# Designing a minibinder for a roadblock dynein light chain

The target is dynein light chain roadblock-type 2 from the salmon louse, Lepeophtheirus salmonis. Its binding site combines a strand running from Thr70 to Thr75, the loops at either end, and a helical face bearing Leu54, Ala58, Leu61 and Phe62.

Target sequence: MLVEEMEEKFKRIVSHTRNEDVLGGLIIDEEGSVIKSTLDNKLTETYADFIAELVSNARKLFRNLDDDVTFFRYTTKKFNVMIALDKSFLFVVLTSSYLASNVN

Starting binder, 69 residues: MEPYSIEIELRSGRSLRFRVTEEGLRAPPTEGPLSPEEIAAVVRTLFENVPGYDVRYDPARNLYLLTRR

Predicted starting complex, target first:
């Protein structure tokens, strides 16, 4: 997959979020290896391991049901975590809630 | 614990949505064919393995009770 295709996938994911700021992004493989990250190293390692394990367990579950996972979204008052699954890559986008002050 | 939601889209076009509150997780009926046992497996996959919760189902309330370990 070309870097330009990866950027397009990130843009499509972000376009589904209204009134939200992108806080960062992460691209990892199915084993949790980091391909690209905008997060600091500590957060990158924590999120990569966490997400890879979650996705692995979820894919095993749904494949036993003759299906598969294509997208996760965790939504809180403060942030969204969106995980798009494409081939063998996980595209992770973190956005903030628009409710956060942006007066600064 | 702050309320949040989890959405999962599947290759078949089906989607699942879970809303988590202080009472627990309330899973609305889906259009899909998932049995109660399959739904419970999804809830455990999302919460027991990664966030570290114990998951118990209360059938009288149709509610998954989440207790942090």
């Amino acid at each position: 997959m070309l870097v330009e295709e990866m950027e397009e996938k990130f843009k499509r994911i972000v376009s589904h979020t209204r009134n939200e700021d992108v806080l960062g992004g992460l691209i990892i493989d199915e084993e949790g290896s980091v391909i690209k990250s905008t997060l600091d190293n500590k957060l990158t390692e924590t999120y990569a391991d966490f997400i890879a394990e979650l996705v692995s367990n979820a894919r095993k579950l749904f494949r036993n049901l003759d299906d598969d996972v294509t997208f996760f979204r965790y939504t809180t008052k403060k942030f969204n975590v969106m995980i798009a699954l494409d081939k063998s890559f996980l595209f992770v986008v973190l956005t903030s809630s628009y409710l956060a002050s942006n007066v600064n | 614990m702050e309320p949040y939601s989890i959405e999962i889209e599947l290759r078949s076009g089906r989607s699942l949505r879970f809303r988590v509150t202080e009472e627990g997780l309330r899973a609305p009926p889906t259009e899909g064919p998932l049995s109660p046992e399959e739904i419970a497996a999804v809830v455990r996959t999302l919460f027991e393995n990664v966030p570290g919760y114990d998951v118990r189902y209360d059938p009288a309330r149709n509610l998954y009770l989440l207790t942090r370990r």

Every structure and binding change here comes from computer prediction, with no lab measurement. Each step mutates the binder and is compared with the current lead, initially the starting design.

## The helix and the paired strand

Q: Is leucine 46 to methionine, with asparagine 49 to glutamine, better, worse or equivalent?

A: Equivalent, by prediction. Met46 keeps leucine's contact with target Phe72 and adds Leu54, while position 49 remains peripheral. Neither mutation is kept.

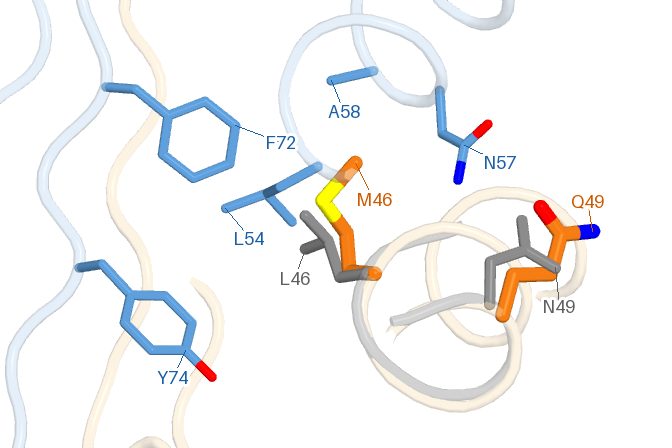
Leucine 46 to methionine and asparagine 49 to glutamine near target Leu54 and Phe72, with old side chains gray, new ones orange and target residues blue. Dashes in these pictures mark polar contacts in a single prediction; the text counts only contacts that most of the models share.

Q: Do glutamate 2 to proline, isoleucine 8 to arginine and valine 50 to histidine compromise binding?

A: Yes, predicted binding suffers badly, and no reliable complex emerges. Ile8 normally rests against target Val69 and Phe72, where burying a charge is probably costly. Glu2's salt bridge and Val50's nonpolar packing are also at stake.

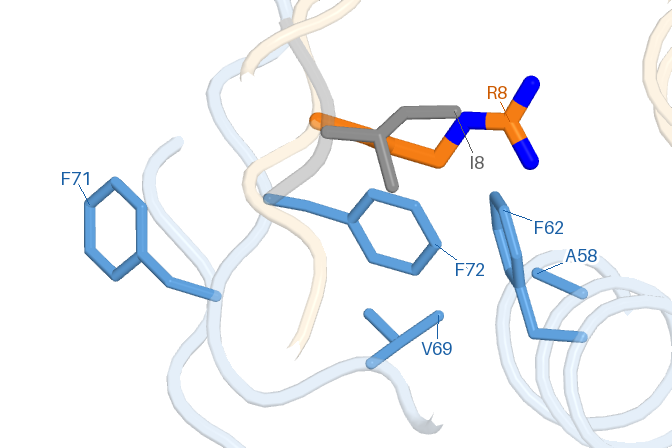
Isoleucine 8 to arginine beside target Val69 and Phe72.

Q: Leucine 10 to isoleucine, arginine 11 to methionine, valine 42 to asparagine: good idea or bad?

A: Bad; expected binding drops steeply, and the placement becomes uncertain. Leu10 and Val42 both touch target Phe62 in the current lead, so reshaping one and making the other polar may spoil that patch.

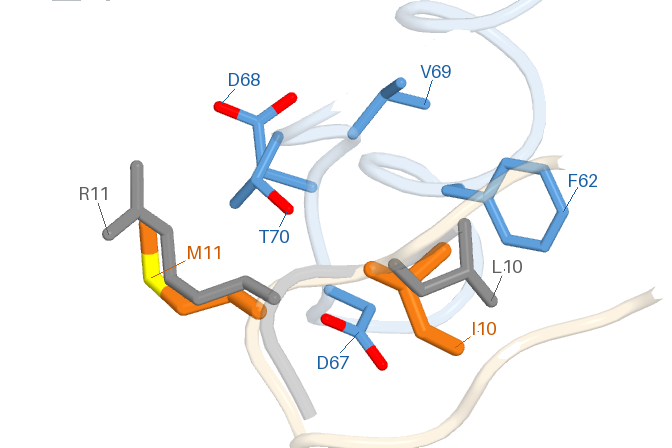
Leucine 10 to isoleucine and arginine 11 to methionine near target Phe62 and Asp68.

Q: What do tyrosine 4 to aspartate and arginine 69 to glutamine do to the interaction?

A: They tighten it greatly in the model. Tyr4 simply leans on target Thr76. Asp4 keeps that contact, pairs its backbone with Thr75, and forms a hydrogen bond and salt bridge with Lys77. Binder position 69 has no lasting contact either way, so charge pairing at position 4 is the likelier cause. This becomes the current lead.

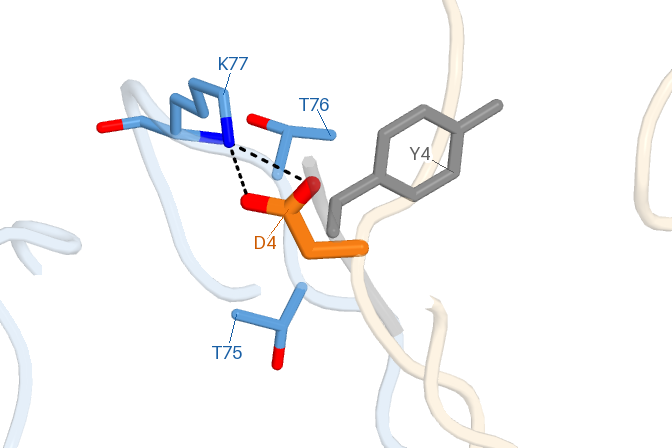
Tyrosine 4 to aspartate beside target Thr75, Thr76 and Lys77.

Q: Are serine 5 to histidine, glutamate 9 to arginine and arginine 19 to threonine positive, negative or null for affinity?

A: Strongly negative, the prediction says. His5 adds a hydrogen bond to target Thr75, and position 19 stays off the interface. Arg9 retains the backbone pairing but sits near target Arg73, suggesting repulsion.

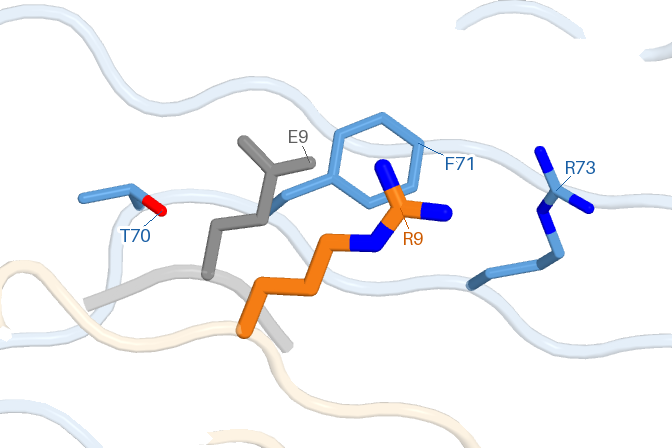
Glutamate 9 to arginine near target Phe71 and Arg73.

Q: Do proline 3 to phenylalanine, leucine 10 to isoleucine and serine 12 to valine strengthen binding?

A: No, modelled binding is far weaker, with no trustworthy arrangement. Valine lacks the hydroxyl that Ser12 offers target Asp67. Pro3's fit against target Tyr74 and Leu10's against Phe62 may suffer too.

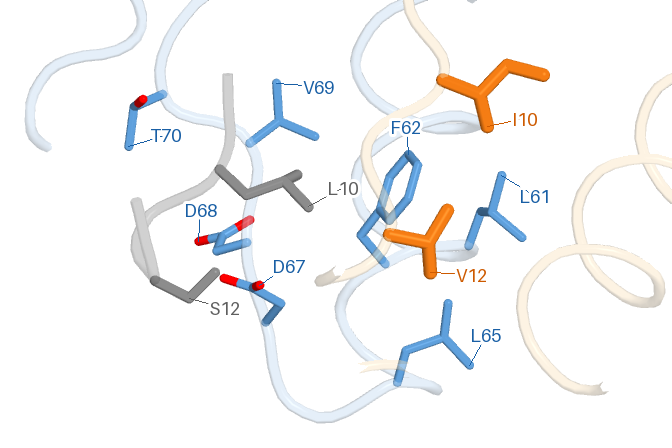
Leucine 10 to isoleucine and serine 12 to valine near target Phe62 and Asp67, with the variant laid onto the earlier pose.

## The hydrophobic face and its rim

Q: How do isoleucine 6 to threonine, isoleucine 8 to leucine and leucine 46 to isoleucine compare?

A: They make a much worse predicted binder, which cannot be placed with confidence. All three original side chains touch target Phe72, so side-chain shape probably matters here alongside greasiness.

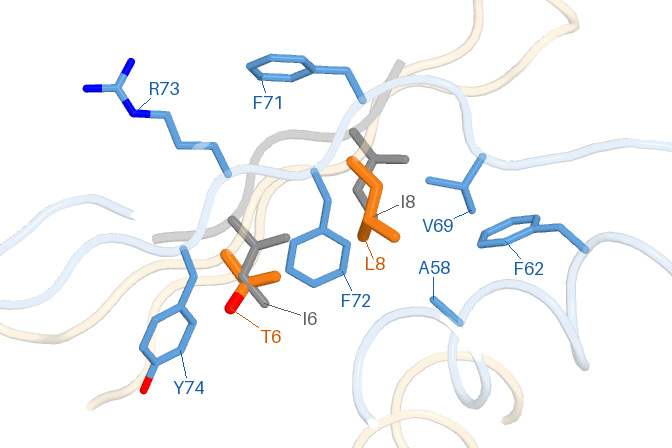
Isoleucine 8 to leucine and isoleucine 6 to threonine around target Phe72 and Tyr74.

Q: Do serine 5 to alanine, leucine 34 to phenylalanine and proline 51 to leucine compromise binding?

A: They don't; they strengthen predicted binding. Leu51 reaches target Phe50 and Tyr74, where proline has no stable contact. Phe34 grazes target Phe62, and Ala5 preserves the backbone bond to Thr75. Extra nonpolar coverage plausibly helps, though no mutation is tested alone. All three enter the current lead.

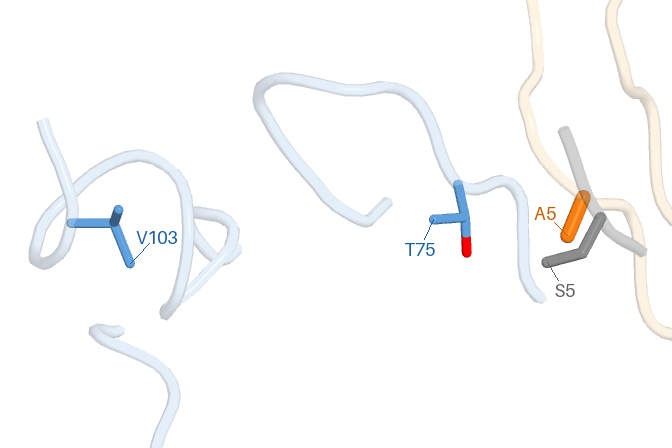
Serine 5 to alanine near target Thr75 and Val103.

Q: Aspartate 4 to leucine, glutamate 7 to tyrosine, leucine 10 to serine: good idea or bad?

A: Bad; computed affinity falls sharply. Leu4 forfeits the salt bridge to target Lys77, and Tyr7 trades packing on Arg73 for Phe71. Ser10 hydrogen-bonds to target Asp67 but leaves Val69, probably a poor exchange.

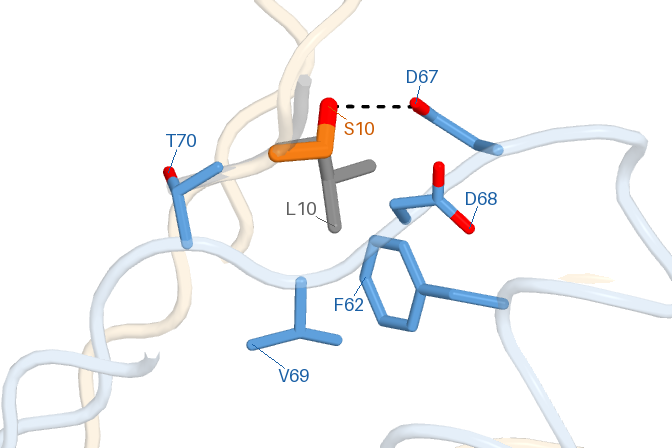
Leucine 10 to serine near target Asp67 and Val69.

Q: What do leucine 10 to glycine and serine 12 to leucine do to the interaction?

A: They loosen it greatly in the model. Glycine has no side chain to fill the space by target Phe62 and Val69, and Leu12 loses serine's side-chain hydrogen bond to Asp67. Both losses could contribute.

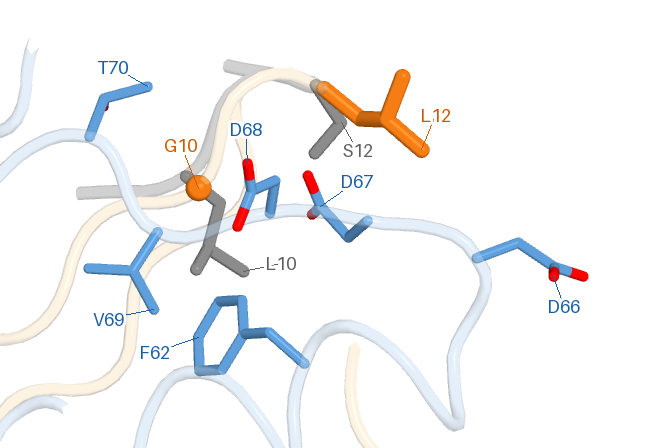
Leucine 10 to glycine and serine 12 to leucine near target Phe62, Asp67 and Val69.

Q: How do proline 3 to alanine, leucine 16 to alanine and leucine 46 to methionine rate for affinity?

A: Negative, most likely. Ala3 still touches target Tyr74 and Met46 broadens its contacts, but Ala16 no longer reaches Phe62. Since Met46 is tolerated in the first step, the shortened position 16 is a reasonable suspect.

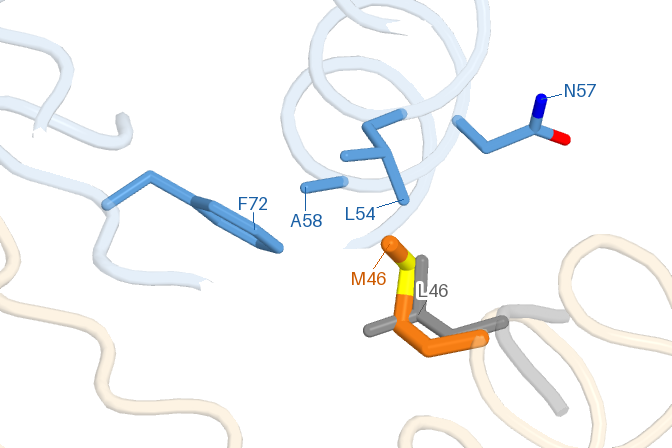
Leucine 46 to methionine among target Leu54, Asn57, Ala58 and Phe72.

Q: Do glutamate 2 to arginine, arginine 11 to valine and phenylalanine 34 to leucine strengthen binding?

A: No, predicted binding gets weaker. Val11 keeps the backbone bonds to target Asp67 and Asp68 and adds contact with Thr70, while positions 2 and 34 remain marginal. The contacts leave this loss unexplained.

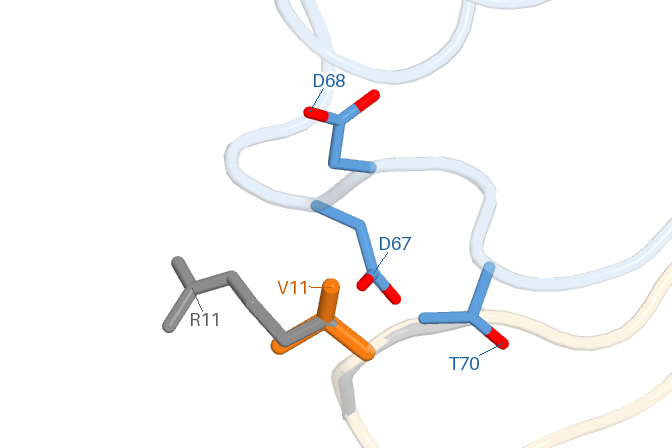
Arginine 11 to valine beside target Asp67, Asp68 and Thr70.

Q: Is alanine 41 to methionine, with threonine 45 to tyrosine, better, worse or equivalent?

A: Worse, by prediction. Met41 turns a glancing contact with target Leu61 into proper packing, and Tyr45 meets Asn57 and Leu61 as threonine does. The contacts show no clear cause, although the added bulk may fit poorly.

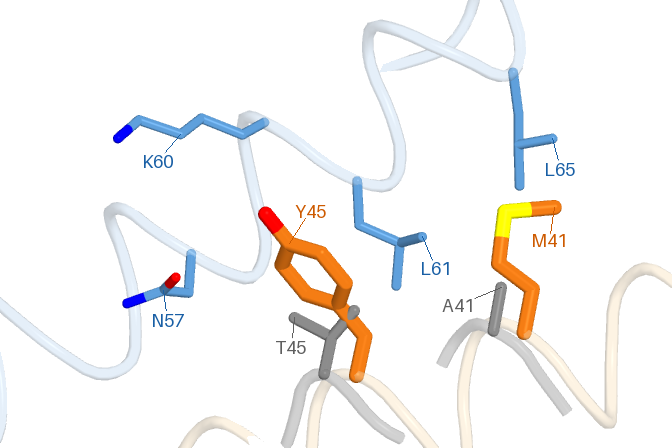
Threonine 45 to tyrosine and alanine 41 to methionine near target Asn57 and Leu61.

## Around the loops and the Phe62 patch

Q: Do glutamate 2 to aspartate, isoleucine 6 to leucine and leucine 10 to isoleucine compromise binding?

A: Yes, severely in the model. The binder's strand slips along its partner: Leu6 now pairs with target Thr75, Asp4 loses that bond, and Ile10 moves from target Asp67 toward Phe72. The original side chains may help set the strand's alignment.

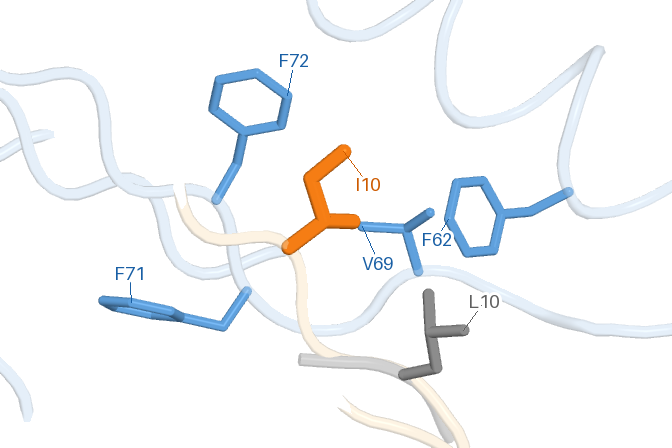
Leucine 10 to isoleucine near target Phe62, Val69 and Phe72, with the old binder laid onto the new pose.

Q: Isoleucine 6 to glycine, leucine 10 to phenylalanine, leucine 16 to methionine: good idea or bad?

A: Bad; expected binding plunges. Phe10 retains leucine's partners, but Gly6 gives up packing on target Phe72 and Tyr74, and Met16 leaves Phe62. Exposing those aromatic rings is probably costly.

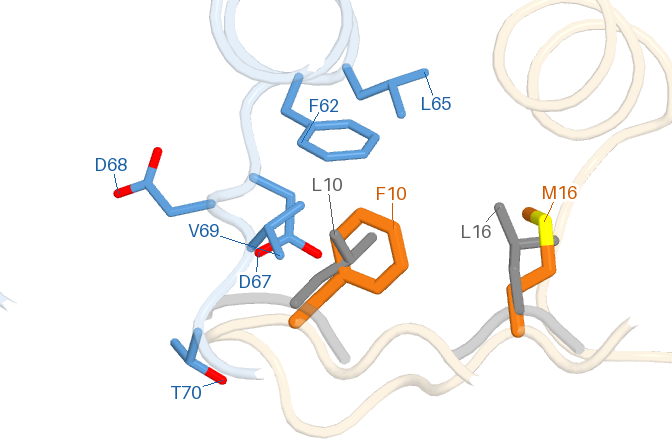
Leucine 10 to phenylalanine and leucine 16 to methionine near target Phe62 and Val69.

Q: What do proline 33 to serine and asparagine 62 to aspartate do to the interaction?

A: Nothing notable; the predicted interaction holds. Neither binder position has a persistent target contact before or after. The current lead stays.

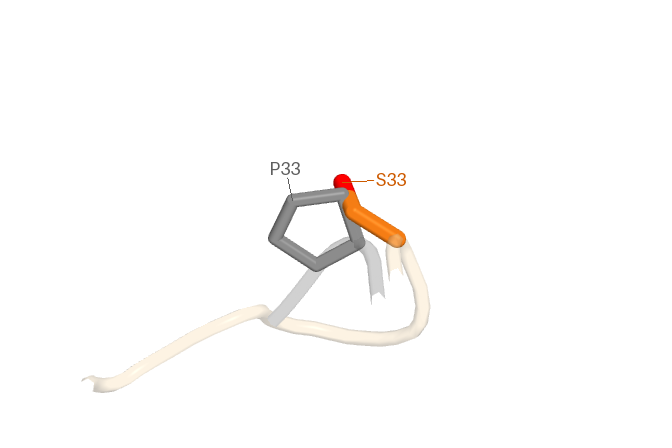
Proline 33 to serine, with no target residue close enough to draw.

Q: Are glutamate 2 to aspartate, leucine 10 to methionine and leucine 46 to tyrosine positive, negative or null?

A: Negative, the prediction says. Met10 keeps leucine's contacts, and Tyr46 adds hydrogen bonds to the backbone of target Leu54 and Ala58. However, binder Arg11 loses its backbone bond to target Asp67, so the replacements may disturb the fit.

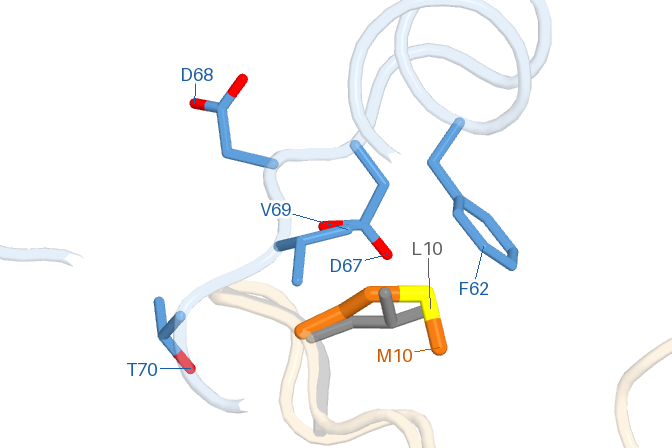
Leucine 10 to methionine near target Phe62, Asp67 and Val69.

Q: Do glutamate 2 to aspartate, alanine 5 to glycine and leucine 10 to phenylalanine strengthen binding?

A: No, modelled binding weakens. The contacts are essentially unchanged and give no explanation. Glycine might make the strand floppier, or the ring might fit less well than leucine.

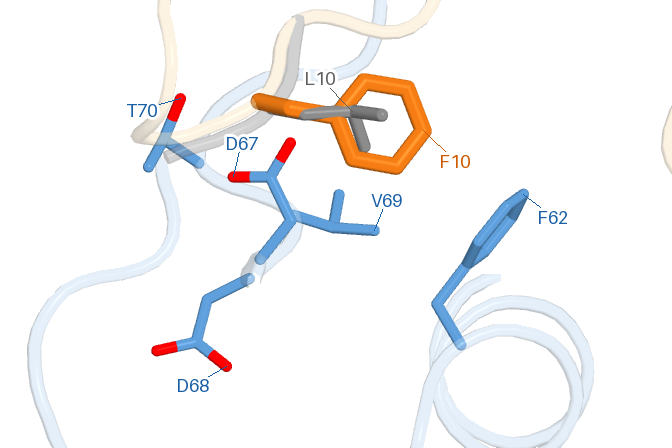
Leucine 10 to phenylalanine near target Phe62 and Val69.

Q: How do glutamate 9 to alanine, leucine 10 to glutamine and arginine 11 to asparagine compare?

A: They give a far worse predicted binder. Ala9 and Asn11 preserve the backbone bonds, but Gln10 loses target Val69 and sets a polar group against Phe62, a plausible source of the drop.

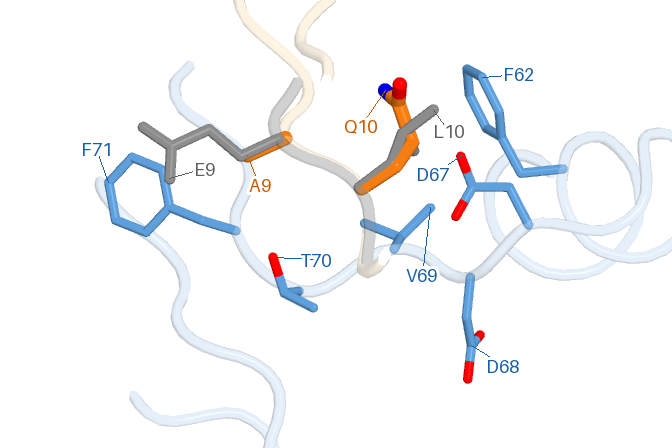
Glutamate 9 to alanine and leucine 10 to glutamine near target Phe62, Val69 and Phe71.

## The whole interface

The best design comes from step eight and carries Asp4, Ala5, Phe34, Leu51 and Gln69. Its interface is confidently modelled, and it is predicted to bind far better than the start.

Final sequence: MEPDAIEIELRSGRSLRFRVTEEGLRAPPTEGPFSPEEIAAVVRTLFENVLGYDVRYDPARNLYLLTRQ

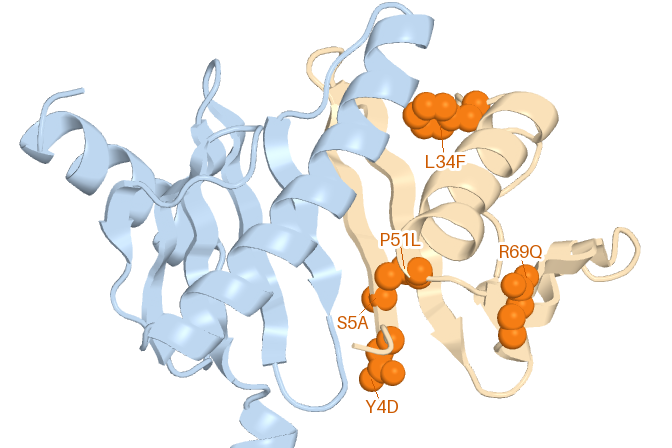
The final complex, with the target pale blue, the binder pale orange and side chains that differ from the start as orange spheres.

The predictions favor a binder strand paired with target Thr70 to Thr75, with acidic Asp4 facing Lys77 at one end and Ser12 and Arg14 meeting Asp67 at the other. Binder Ile6, Ile8, Leu10 and Leu16 supply nonpolar cover for target Phe62, Val69, Phe72 and Tyr74. From the helix, binder Val42, Leu46 and Leu51 extend that hydrophobic surface.

Most mutations come in groups, so individual blame is uncertain. Still, every variant replacing binder Ile6, Ile8, Leu10 or Leu16 fares worse, even with similar side chains. The predictions favor leaving those shapes intact and avoiding polar groups in the hydrophobic face, a positive charge beside target Arg73, and extra bulk at binder positions 41 and 45 together.